Scientist: The target is the UDP-N-acetylglucosamine transferase subunit ALG13, with this sequence: MKTVFVTVGTTSFDDLIGAVTSDESVKALIDRGYTDMVLQVGRGSVVPDPDSCPGLTLQVFHYKDSIAEDMRHSDLVISHAGAGSCLEALGANKALLVVVNDKLMDNHQLELAKQLQADSHLIYCTCSTLPQTLRDMDLSALTTYVPGQPQNFANFLDKAVGLV

The starting minibinder is: SLFDYLFAVYERLNFYKKKLKKKGKVSKEAVEELFEKVLDAVEEYMDENGFDEDENNEMAKFMRSMIKEMAEEMKDEFIEALQ

Predicted starting complex, target first:
């Protein structure tokens, strides 16, 4: 069993949902040995039917308390370019493919994705290039993100919220 | 690096969420108050540590915007999960 977890966090990104469940994308995932897709659609209005991806077992949800288990059980994370989703995947040491919204010019999400890809921590693409990326990507070239520890900053936050 | 600070906020927010849930039922107002306190503290830390003092204050603006955007997404997710 090989699982891909797809997430748009709490946002709406129907184009990603459509692209990742397209016949081309599903075929590319099956050809790589994936059997299961878990799909978080957030506020999206496109909610694929579980039967719409023949050859994959599809589970769909909007929200959970925590997606930590979905990340942990996955062999690949496909995510919108939200910092929270990206950091959760990288913190869990997961292979990460980020799909940026090419209809949004000059946004912080694209800059985050560019910086992390330049360090080989993830691969990014667009909805239109997602099927080709799934066919062609080399996940073995990705490197682990090791967070720095700005301890003074973390301690400052803890004091401000009253925990220490 | 900028990413280290962003990750620190991410990690601490998840920790605070966990602590808040352990204290019992969590209201929307408690979540909003937590996130407001964290964002206020981030702003205070950055002001006190001179993040805006140099020629590269564009990087400080970028960091503030990324932290705010991430925190809002995490807040919305937490509130939705309370339903």
């Amino acid at each position: 069993m090989k699982t891909v977890f797809v997430t748009v966090g709490t946002t709406s990104f129907d184009d990603l949902i459509g692209a990742v469940t397209s016949d081309e994308s599903v075929k590319a995932l099956i050809d790589r040995g994936y059997t299961d897709m878990v799909l978080q659609v957030g506020r999206g209005s496109v909610v694929p039917d579980p039967d719409s991806c023949p050859g994959l077992t599809l589970q769909v949800f909007h929200y959970k308390d925590s997606i930590a288990e979905d990340m942990r059980h996955s062999d690949l994370v496909i995510s919108h370019a939200g910092a929270g989703s990206c950091l959760e995947a990288l913190g869990a040491n997961k292979a990460l493919l980020v799909v940026v919204n090419d209809k949004l010019m000059d946004n912080h999400q694209l800059e985050l994705a560019k910086q992390l890809q330049a360090d080989s921590h993830l691969i990014y693409c667009t909805c239109s290039t997602l099927p080709q990326t799934l066919r062609d990507m080399d996940l073995s070239a990705l490197t682990t993100y090791v967070p720095g520890q700005p301890q003074n900053f973390a301690n400052f936050l803890d004091k401000a919220v009253g925990l220490v | 690096s900028l990413f280290d600070y962003l990750f620190a906020v991410y990690e601490r927010l998840n920790f605070y969420k966990k602590k808040l849930k352990k204290k019992g039922k969590v209201s929307k107002e408690a979540v909003e108050e937590l996130f407001e306190k964290v964002l206020d503290a981030v702003e205070e830390y950055m002001d006190e540590n001179g993040f805006d003092e140099d020629e590269n204050n564009e990087m400080a603006k970028f960091m503030r915007s990324m932290i705010k955007e991430m925190a809002e997404e995490m807040k919305d997710e937490f509130i939705e999960a309370l339903q």

Colleague: All the structures and binding outcomes here are computed predictions, not measurements.

Scientist: True or false: Lys23Arg in the binder would boost its predicted affinity.

Colleague: False; predicted affinity stays level. Neither side chain at this helix 1 position holds a contact with the target, and the positive charge is unchanged. The starting design remains the baseline.

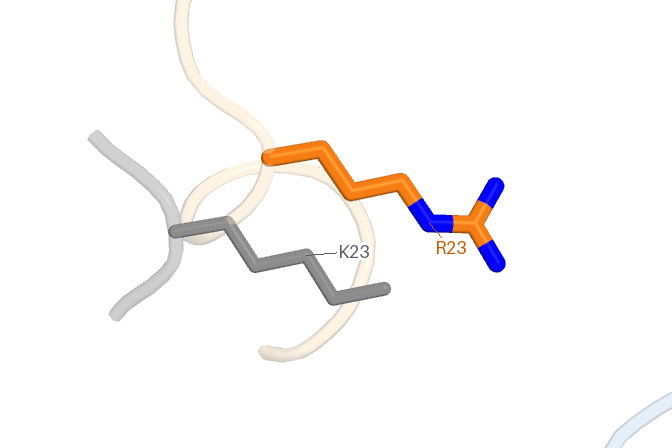
Lys23Arg, with the old side chain gray and the new one orange; target residues, blue in these close-ups, are too distant to be drawn here. Throughout, dashed lines are the polar contacts of just the one model drawn; a bond that most other predictions lack is treated as absent in the text.

Scientist: Is the Phe62Ile mutant predicted to bind worse than the baseline?

Colleague: No, they're comparable. Phe62, in helix 3, rests against the target's His108 and Glu111, while the smaller isoleucine only grazes His108. The ring's contacts seem to contribute little. We keep phenylalanine.

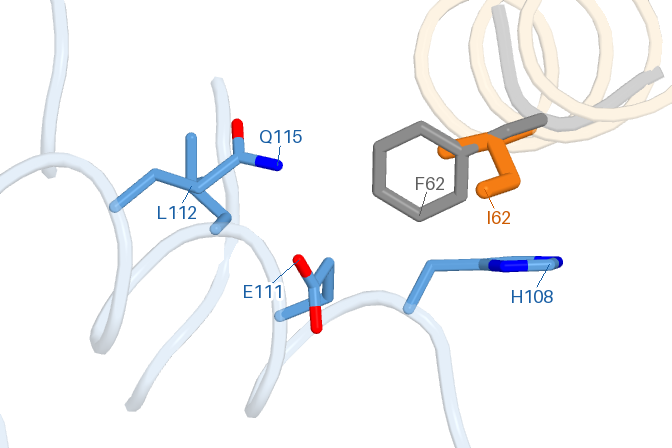
Phe62Ile beside target residues His108, Glu111, Leu112 and Gln115.

Scientist: Before I put Tyr10Arg with Glu77Arg and Glu80Leu on the order sheet, does the combination hurt binding?

Colleague: No, it's predicted to be essentially neutral. Tyr10, in helix 1, lies against the target's Gly84, Leu87 and Glu88 and hydrogen-bonds to Glu88. Arg10 keeps only Glu88, now through a salt bridge. In helix 3, Arg77 also pairs with Glu88 and stays against target Thr10, while Leu80 meets target Thr10 and Tyr63. However, the binder loses hydrophobic contacts with the target's Phe156, Val161 and Leu163, so gains and losses may cancel. The baseline stays.

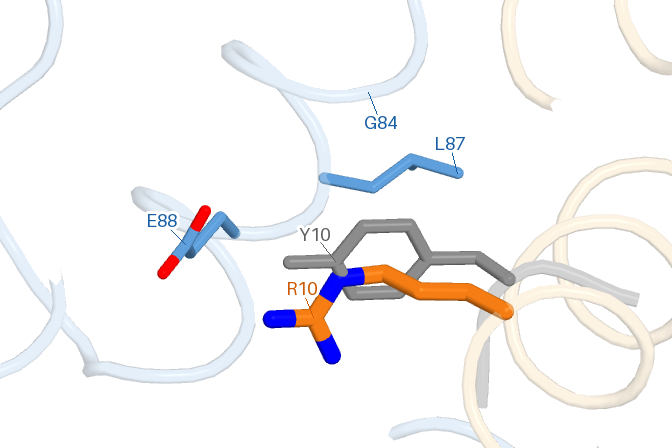
Tyr10Arg with target residues Gly84, Leu87 and Glu88.

Scientist: Is Tyr10Arg with Asn57Lys and Met70Leu predicted to strengthen or weaken binding?

Colleague: Neither; predicted binding stays about the same. Arg10 again bridges to target Glu88, this time keeping Leu87. Position 57, in a binder loop, makes no lasting contact either way. In helix 3, Met70 touches the target's Ala83 and Gly84, whereas leucine touches Ala83 and Leu87. The individual effects can't be separated, and none of these changes is carried forward.

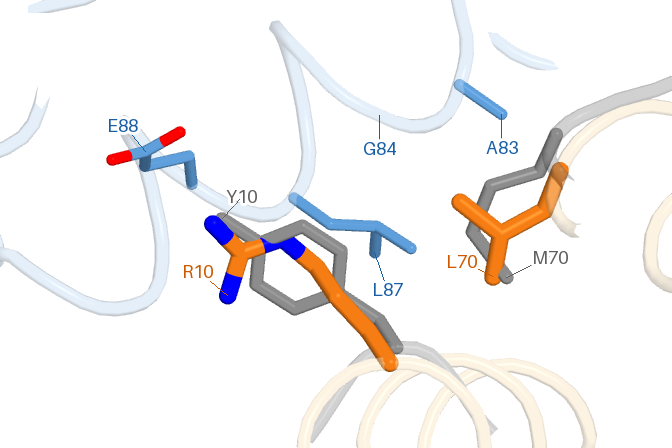
Tyr10Arg and Met70Leu with target residues Ala83, Gly84, Leu87 and Glu88.

Scientist: Do Arg12Tyr, Ala41Asn and Ala81Phe together bring about stronger binding?

Colleague: No, modelled binding weakens. Arg12, in helix 1, forms a salt bridge with target Asp158 and leans on Ala154 and Leu157. Tyrosine gives up the bridge and hydrogen-bonds to the Leu157 backbone, while the binder's Tyr16 loses its own hold on that residue. In helix 2, Ala41 touches target Phe156, but the polar asparagine meets Ala160 instead. Phe81, in helix 3, adds target Lys64 to the existing Asp65 contact. The lost charge pair and disturbed packing are plausible causes, though no single change can be blamed. We drop all three.

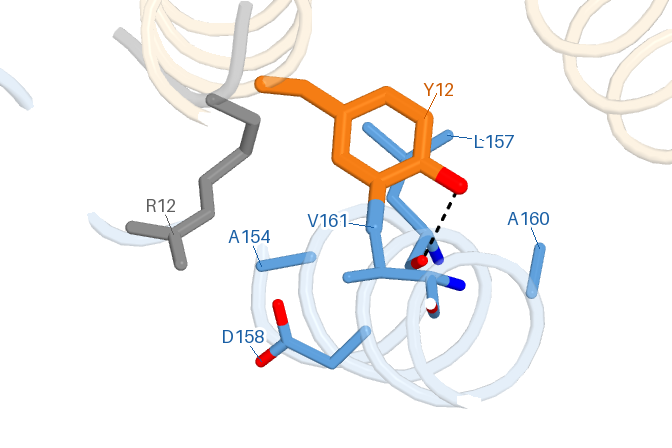
Arg12Tyr with target residues Ala154, Leu157, Asp158, Ala160 and Val161.

Scientist: True or false: Ala8Leu, Glu73Tyr and Glu77Thr together would raise predicted affinity.

Colleague: False; predicted affinity drops sharply. In the baseline, Ala8 in helix 1 sits against the target's Pro150 and Phe153. In helix 3, Glu73 brushes target Thr10 and the Gly82 to Gly84 stretch, and Glu77 touches Thr10. The mutant can't be placed reliably on the target, so its contacts offer no explanation. Leucine might crowd the space that alanine fits, but that's a guess. The baseline holds.

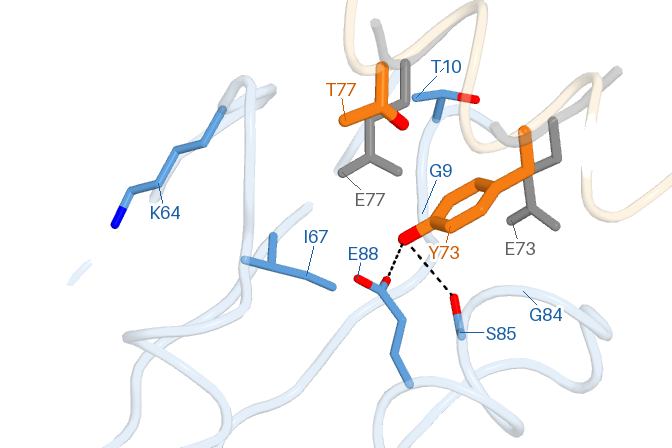
Glu73Tyr and Glu77Thr with nearby target residues including Thr10, Gly84, Ser85 and Glu88.

Scientist: Is Lys37Gln expected to bind worse than the baseline?

Colleague: No, about equally. Lys37, in helix 2, only skims the target's Ala160 and Val161, and glutamine skims Val161 alone. A charge at this nonpolar fringe apparently matters little. Lysine stays.

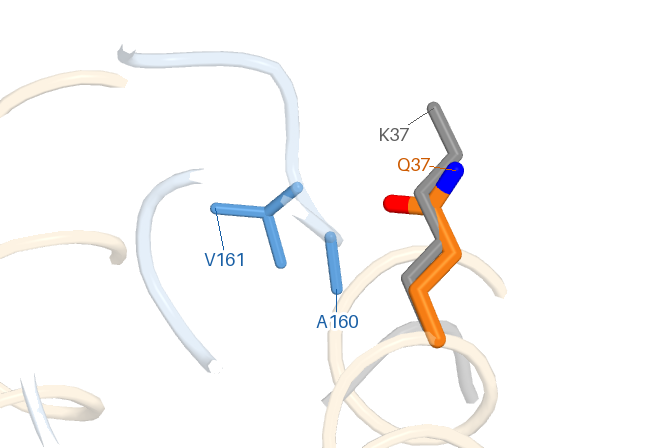
Lys37Gln near target residues Ala160 and Val161.

Scientist: Before I order Lys23Arg with Lys25Glu and Met63Tyr, do they harm binding?

Colleague: No, they're actually predicted to help. Arg23 lightly touches the target's Gly162 and Leu163, and position 25, in a loop, stays clear of the target. In helix 3, Met63 has no stable contact, but tyrosine's hydroxyl can reach a polar partner, and Tyr63 hydrogen-bonds to target Gln115. The binder also gains contacts from Leu6 to target Leu112, Val42 to Leu157 and Tyr45 to Asn152, while its losses include Tyr10's hydrogen bond to Glu88. Tyr63 is the likeliest contributor, though it isn't isolated. This triple mutant becomes the baseline.

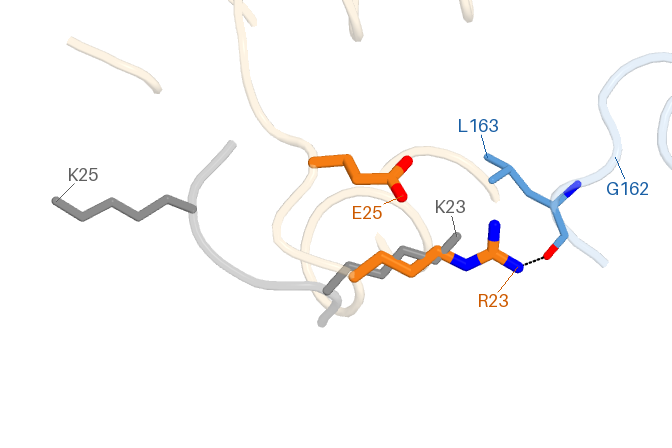
Lys23Arg and Lys25Glu with target residues Gly162 and Leu163.

Scientist: Is the reversal, Arg23Lys, predicted to strengthen or weaken binding?

Colleague: Neither; the prediction hardly moves. Lysine loses arginine's faint touch on the target's Gly162 and Leu163, and the binder's Phe15 replaces Lys19 against Leu163. That suggests the previous gain comes from positions 25 and 63, separately or together. Arg23 stays in the baseline.

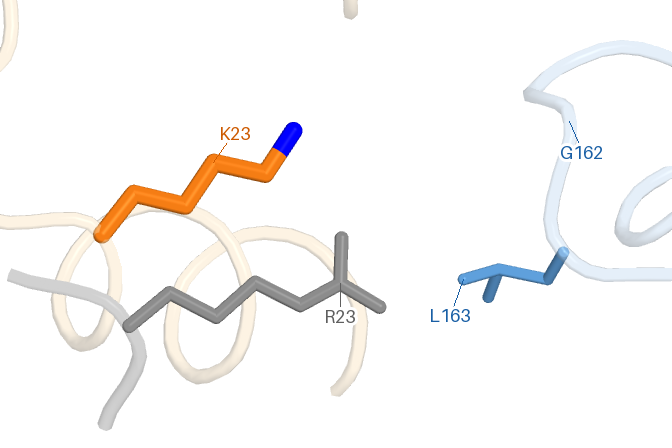
Arg23Lys near target residues Gly162 and Leu163.

Scientist: Do Arg23Pro, Ala41Val and Glu80Asp give stronger binding than the baseline?

Colleague: No, predicted binding is weaker. Val41 extends alanine's contact with target Phe156 to Leu157 and Ala160, and Asp80 gains a salt bridge to target Arg43. But farther along helix 2, Glu44 loses target Phe156 and Tyr45 loses Asn152, so the bulkier valine may shift that helix. Pro23 has no target contact, and since proline lacks a backbone amide hydrogen, it may unsettle helix 1. Either could outweigh the new contacts. None is kept.

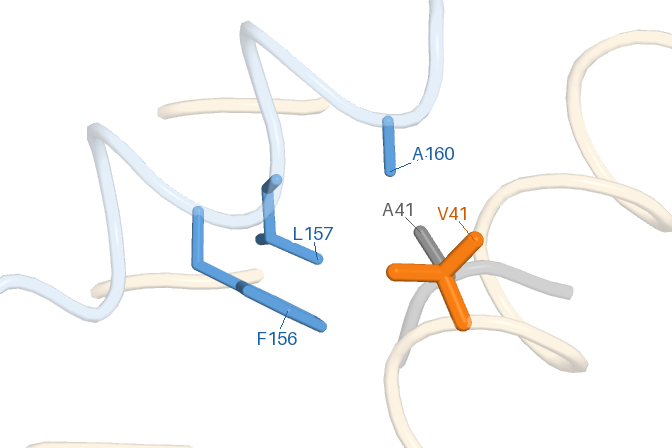
Ala41Val with target residues Phe156, Leu157 and Ala160.

Scientist: True or false: Tyr63Arg would boost predicted affinity.

Colleague: False; it falls steeply in the prediction. The hydrogen bond to target Gln115 disappears, and arginine finds no lasting partner. Other contacts go too: the binder's Met59 with Gln115, Leu6 with Leu112 and Phe3 with Leu87, although Phe3 picks up Gln115. Arginine can donate hydrogen bonds, so that ability alone seems insufficient. A neutral ring probably suits this partly hydrophobic site better than a flexible, charged chain. Tyr63 stays.

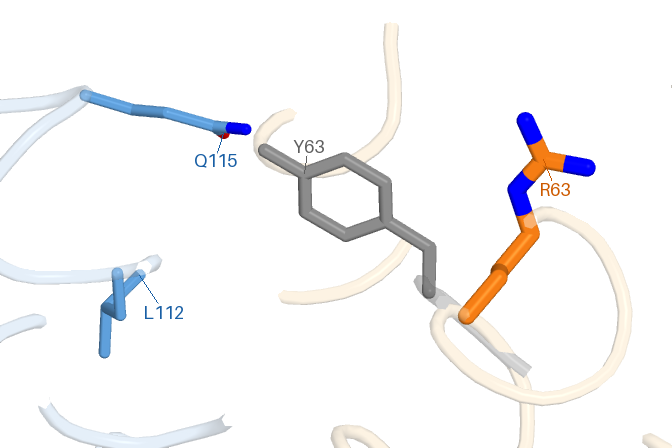
Tyr63Arg with target residues Leu112 and Gln115.

Scientist: Is the Phe7Lys mutant a worse predicted binder than the baseline?

Colleague: Yes, much worse. Phe7, in helix 1, nestles among the target's Leu87, Gly91, Tyr145 and Pro147. Lysine still reaches all but Gly91, while the binder's Leu6 loses target Leu112 and Ala8 loses Pro150. Tyr10 regains its hydrogen bond to Glu88, without rescuing the mutant. The likely cost is replacing a broad hydrophobic ring with a thin chain whose charge has no partner. We keep Phe7.

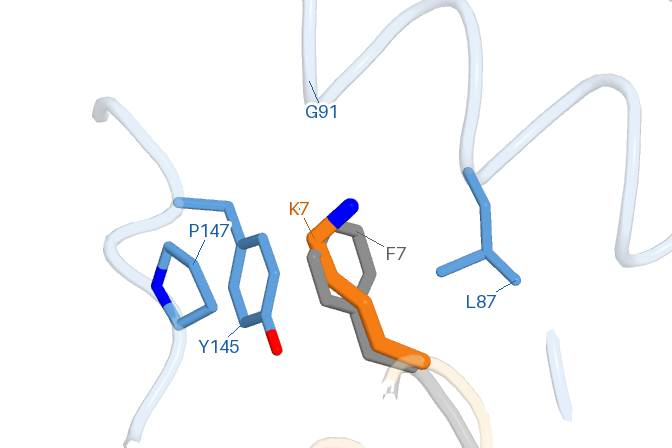
Phe7Lys with target residues Leu87, Gly91, Tyr145 and Pro147.

Scientist: Before Val9Trp, Lys19Tyr and Val42Asn go on the order sheet as one mutant, do they hurt binding?

Colleague: Yes, predicted binding suffers badly. In helix 1, Trp9 touches target Phe153 just as valine does, and Tyr19 keeps lysine's contact with Leu163, so neither ring finds a new partner. In helix 2, Val42 lies against the target's Phe153 and Leu157, and asparagine loses both. The binder's Tyr5 also comes away from Phe153. Extra bulk and a polar amide probably spoil this hydrophobic cluster, though their shares are unknown. The baseline is unchanged.

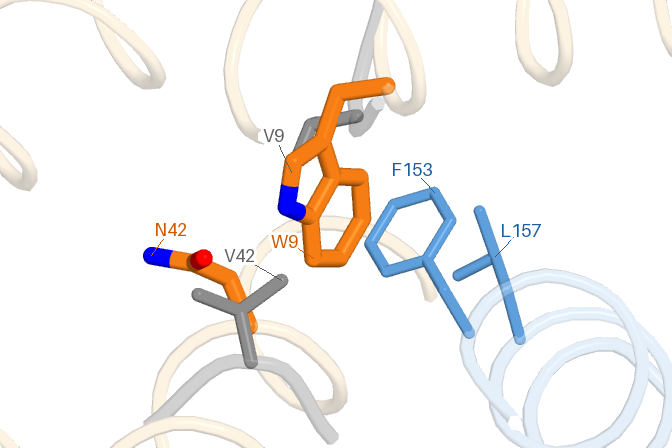
Val9Trp and Val42Asn with target residues Phe153 and Leu157.

Scientist: Is Ala8Ile with Tyr10Arg and Glu44Leu predicted to strengthen or weaken binding?

Colleague: It's predicted to weaken it greatly. Ile8 keeps the target's Pro150 and Phe153 and adds Ala154. Arg10 forms its salt bridge with target Glu88 but loses Gly84, and Leu44, in helix 2, touches Phe156 as glutamate does. Elsewhere, the binder's Leu6, Val42 and Tyr45 lose the contacts they gained with this baseline. Arg10 appears in two neutral mutants, whereas both mutants that enlarge Ala8 fare very poorly. Crowding at position 8 is therefore a suspect, though never tested alone. We discard these changes.

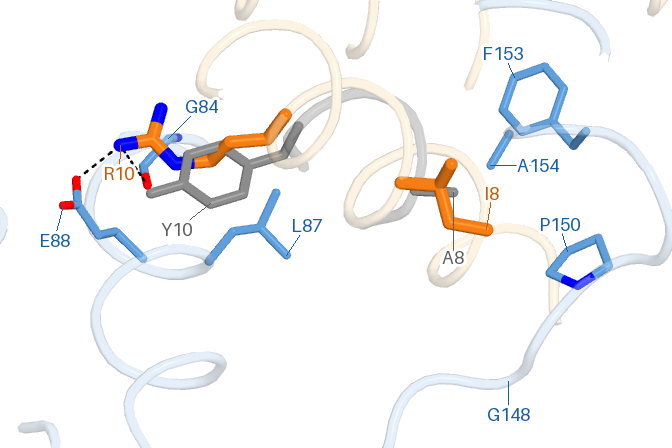
Tyr10Arg and Ala8Ile with target residues including Leu87, Glu88, Pro150, Phe153 and Ala154.

Scientist: Does Met70Leu alone bring about stronger binding than the baseline?

Colleague: Yes, stronger binding is predicted. Met70 here touches target Ala83, while leucine settles against Leu87, which the binder's Phe3 and Phe7 also contact. In addition, the binder's Met46 gains target Phe153 and Tyr63 gains Leu112. The branched, less flexible side chain may fit this hydrophobic surface more snugly. In the earlier neutral mutant, the accompanying changes or the different baseline may have masked that benefit. We keep it.

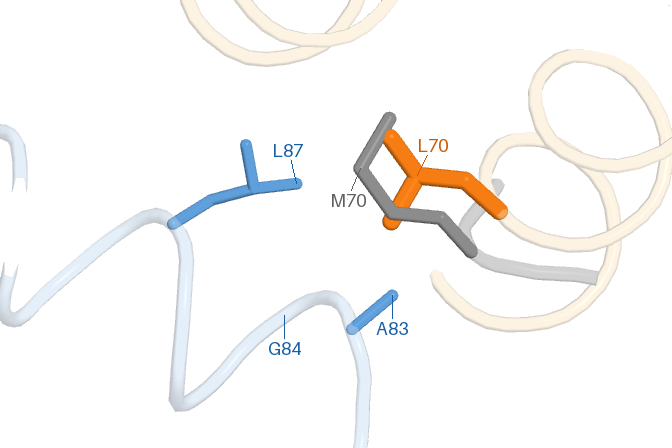
Met70Leu with target residues Ala83, Gly84 and Leu87.

Scientist: Which design comes out best overall?

Colleague: The one carrying Lys23Arg, Lys25Glu, Met63Tyr and Met70Leu. It is predicted to bind far better than the start, with a confidently modelled interface. Its sequence is: SLFDYLFAVYERLNFYKKKLKKRGEVSKEAVEELFEKVLDAVEEYMDENGFDEDENNEMAKFYRSMIKELAEEMKDEFIEALQ

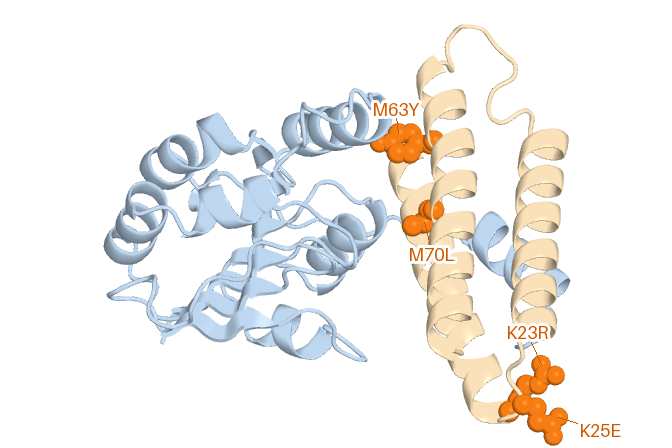
The final complex, with the target pale blue, the binder pale orange and the side chains that differ from the start as orange spheres.

Scientist: So what does this target want from a binder?

Colleague: The predictions favor close hydrophobic packing on two patches. Around the target's Leu87, Leu112 and Tyr145, they favor phenylalanine at binder position 7, tyrosine at 63 and leucine at 70, alongside the untested Phe3. Single changes support those three choices. Tyr63 touches Leu112 in the final model, so its ring may matter as much as its earlier hydrogen bond.

Around the target's Pro150, Phe153, Phe156 and Leu157, the predictions favor compact nonpolar side chains: Ala8, Val9, Ala41 and Val42. That evidence is less certain because it comes from combined changes, as does the case for keeping Arg12 paired with target Asp158.

Binder positions 23, 37 and 62 tolerate modest substitutions, and extra salt bridges to target Glu88 bring no evident predicted gain. Avoid positive charges at 7 and 63, and be wary of bulk at 8, 9 and 41, polar side chains at 41 and 42, and proline within a helix.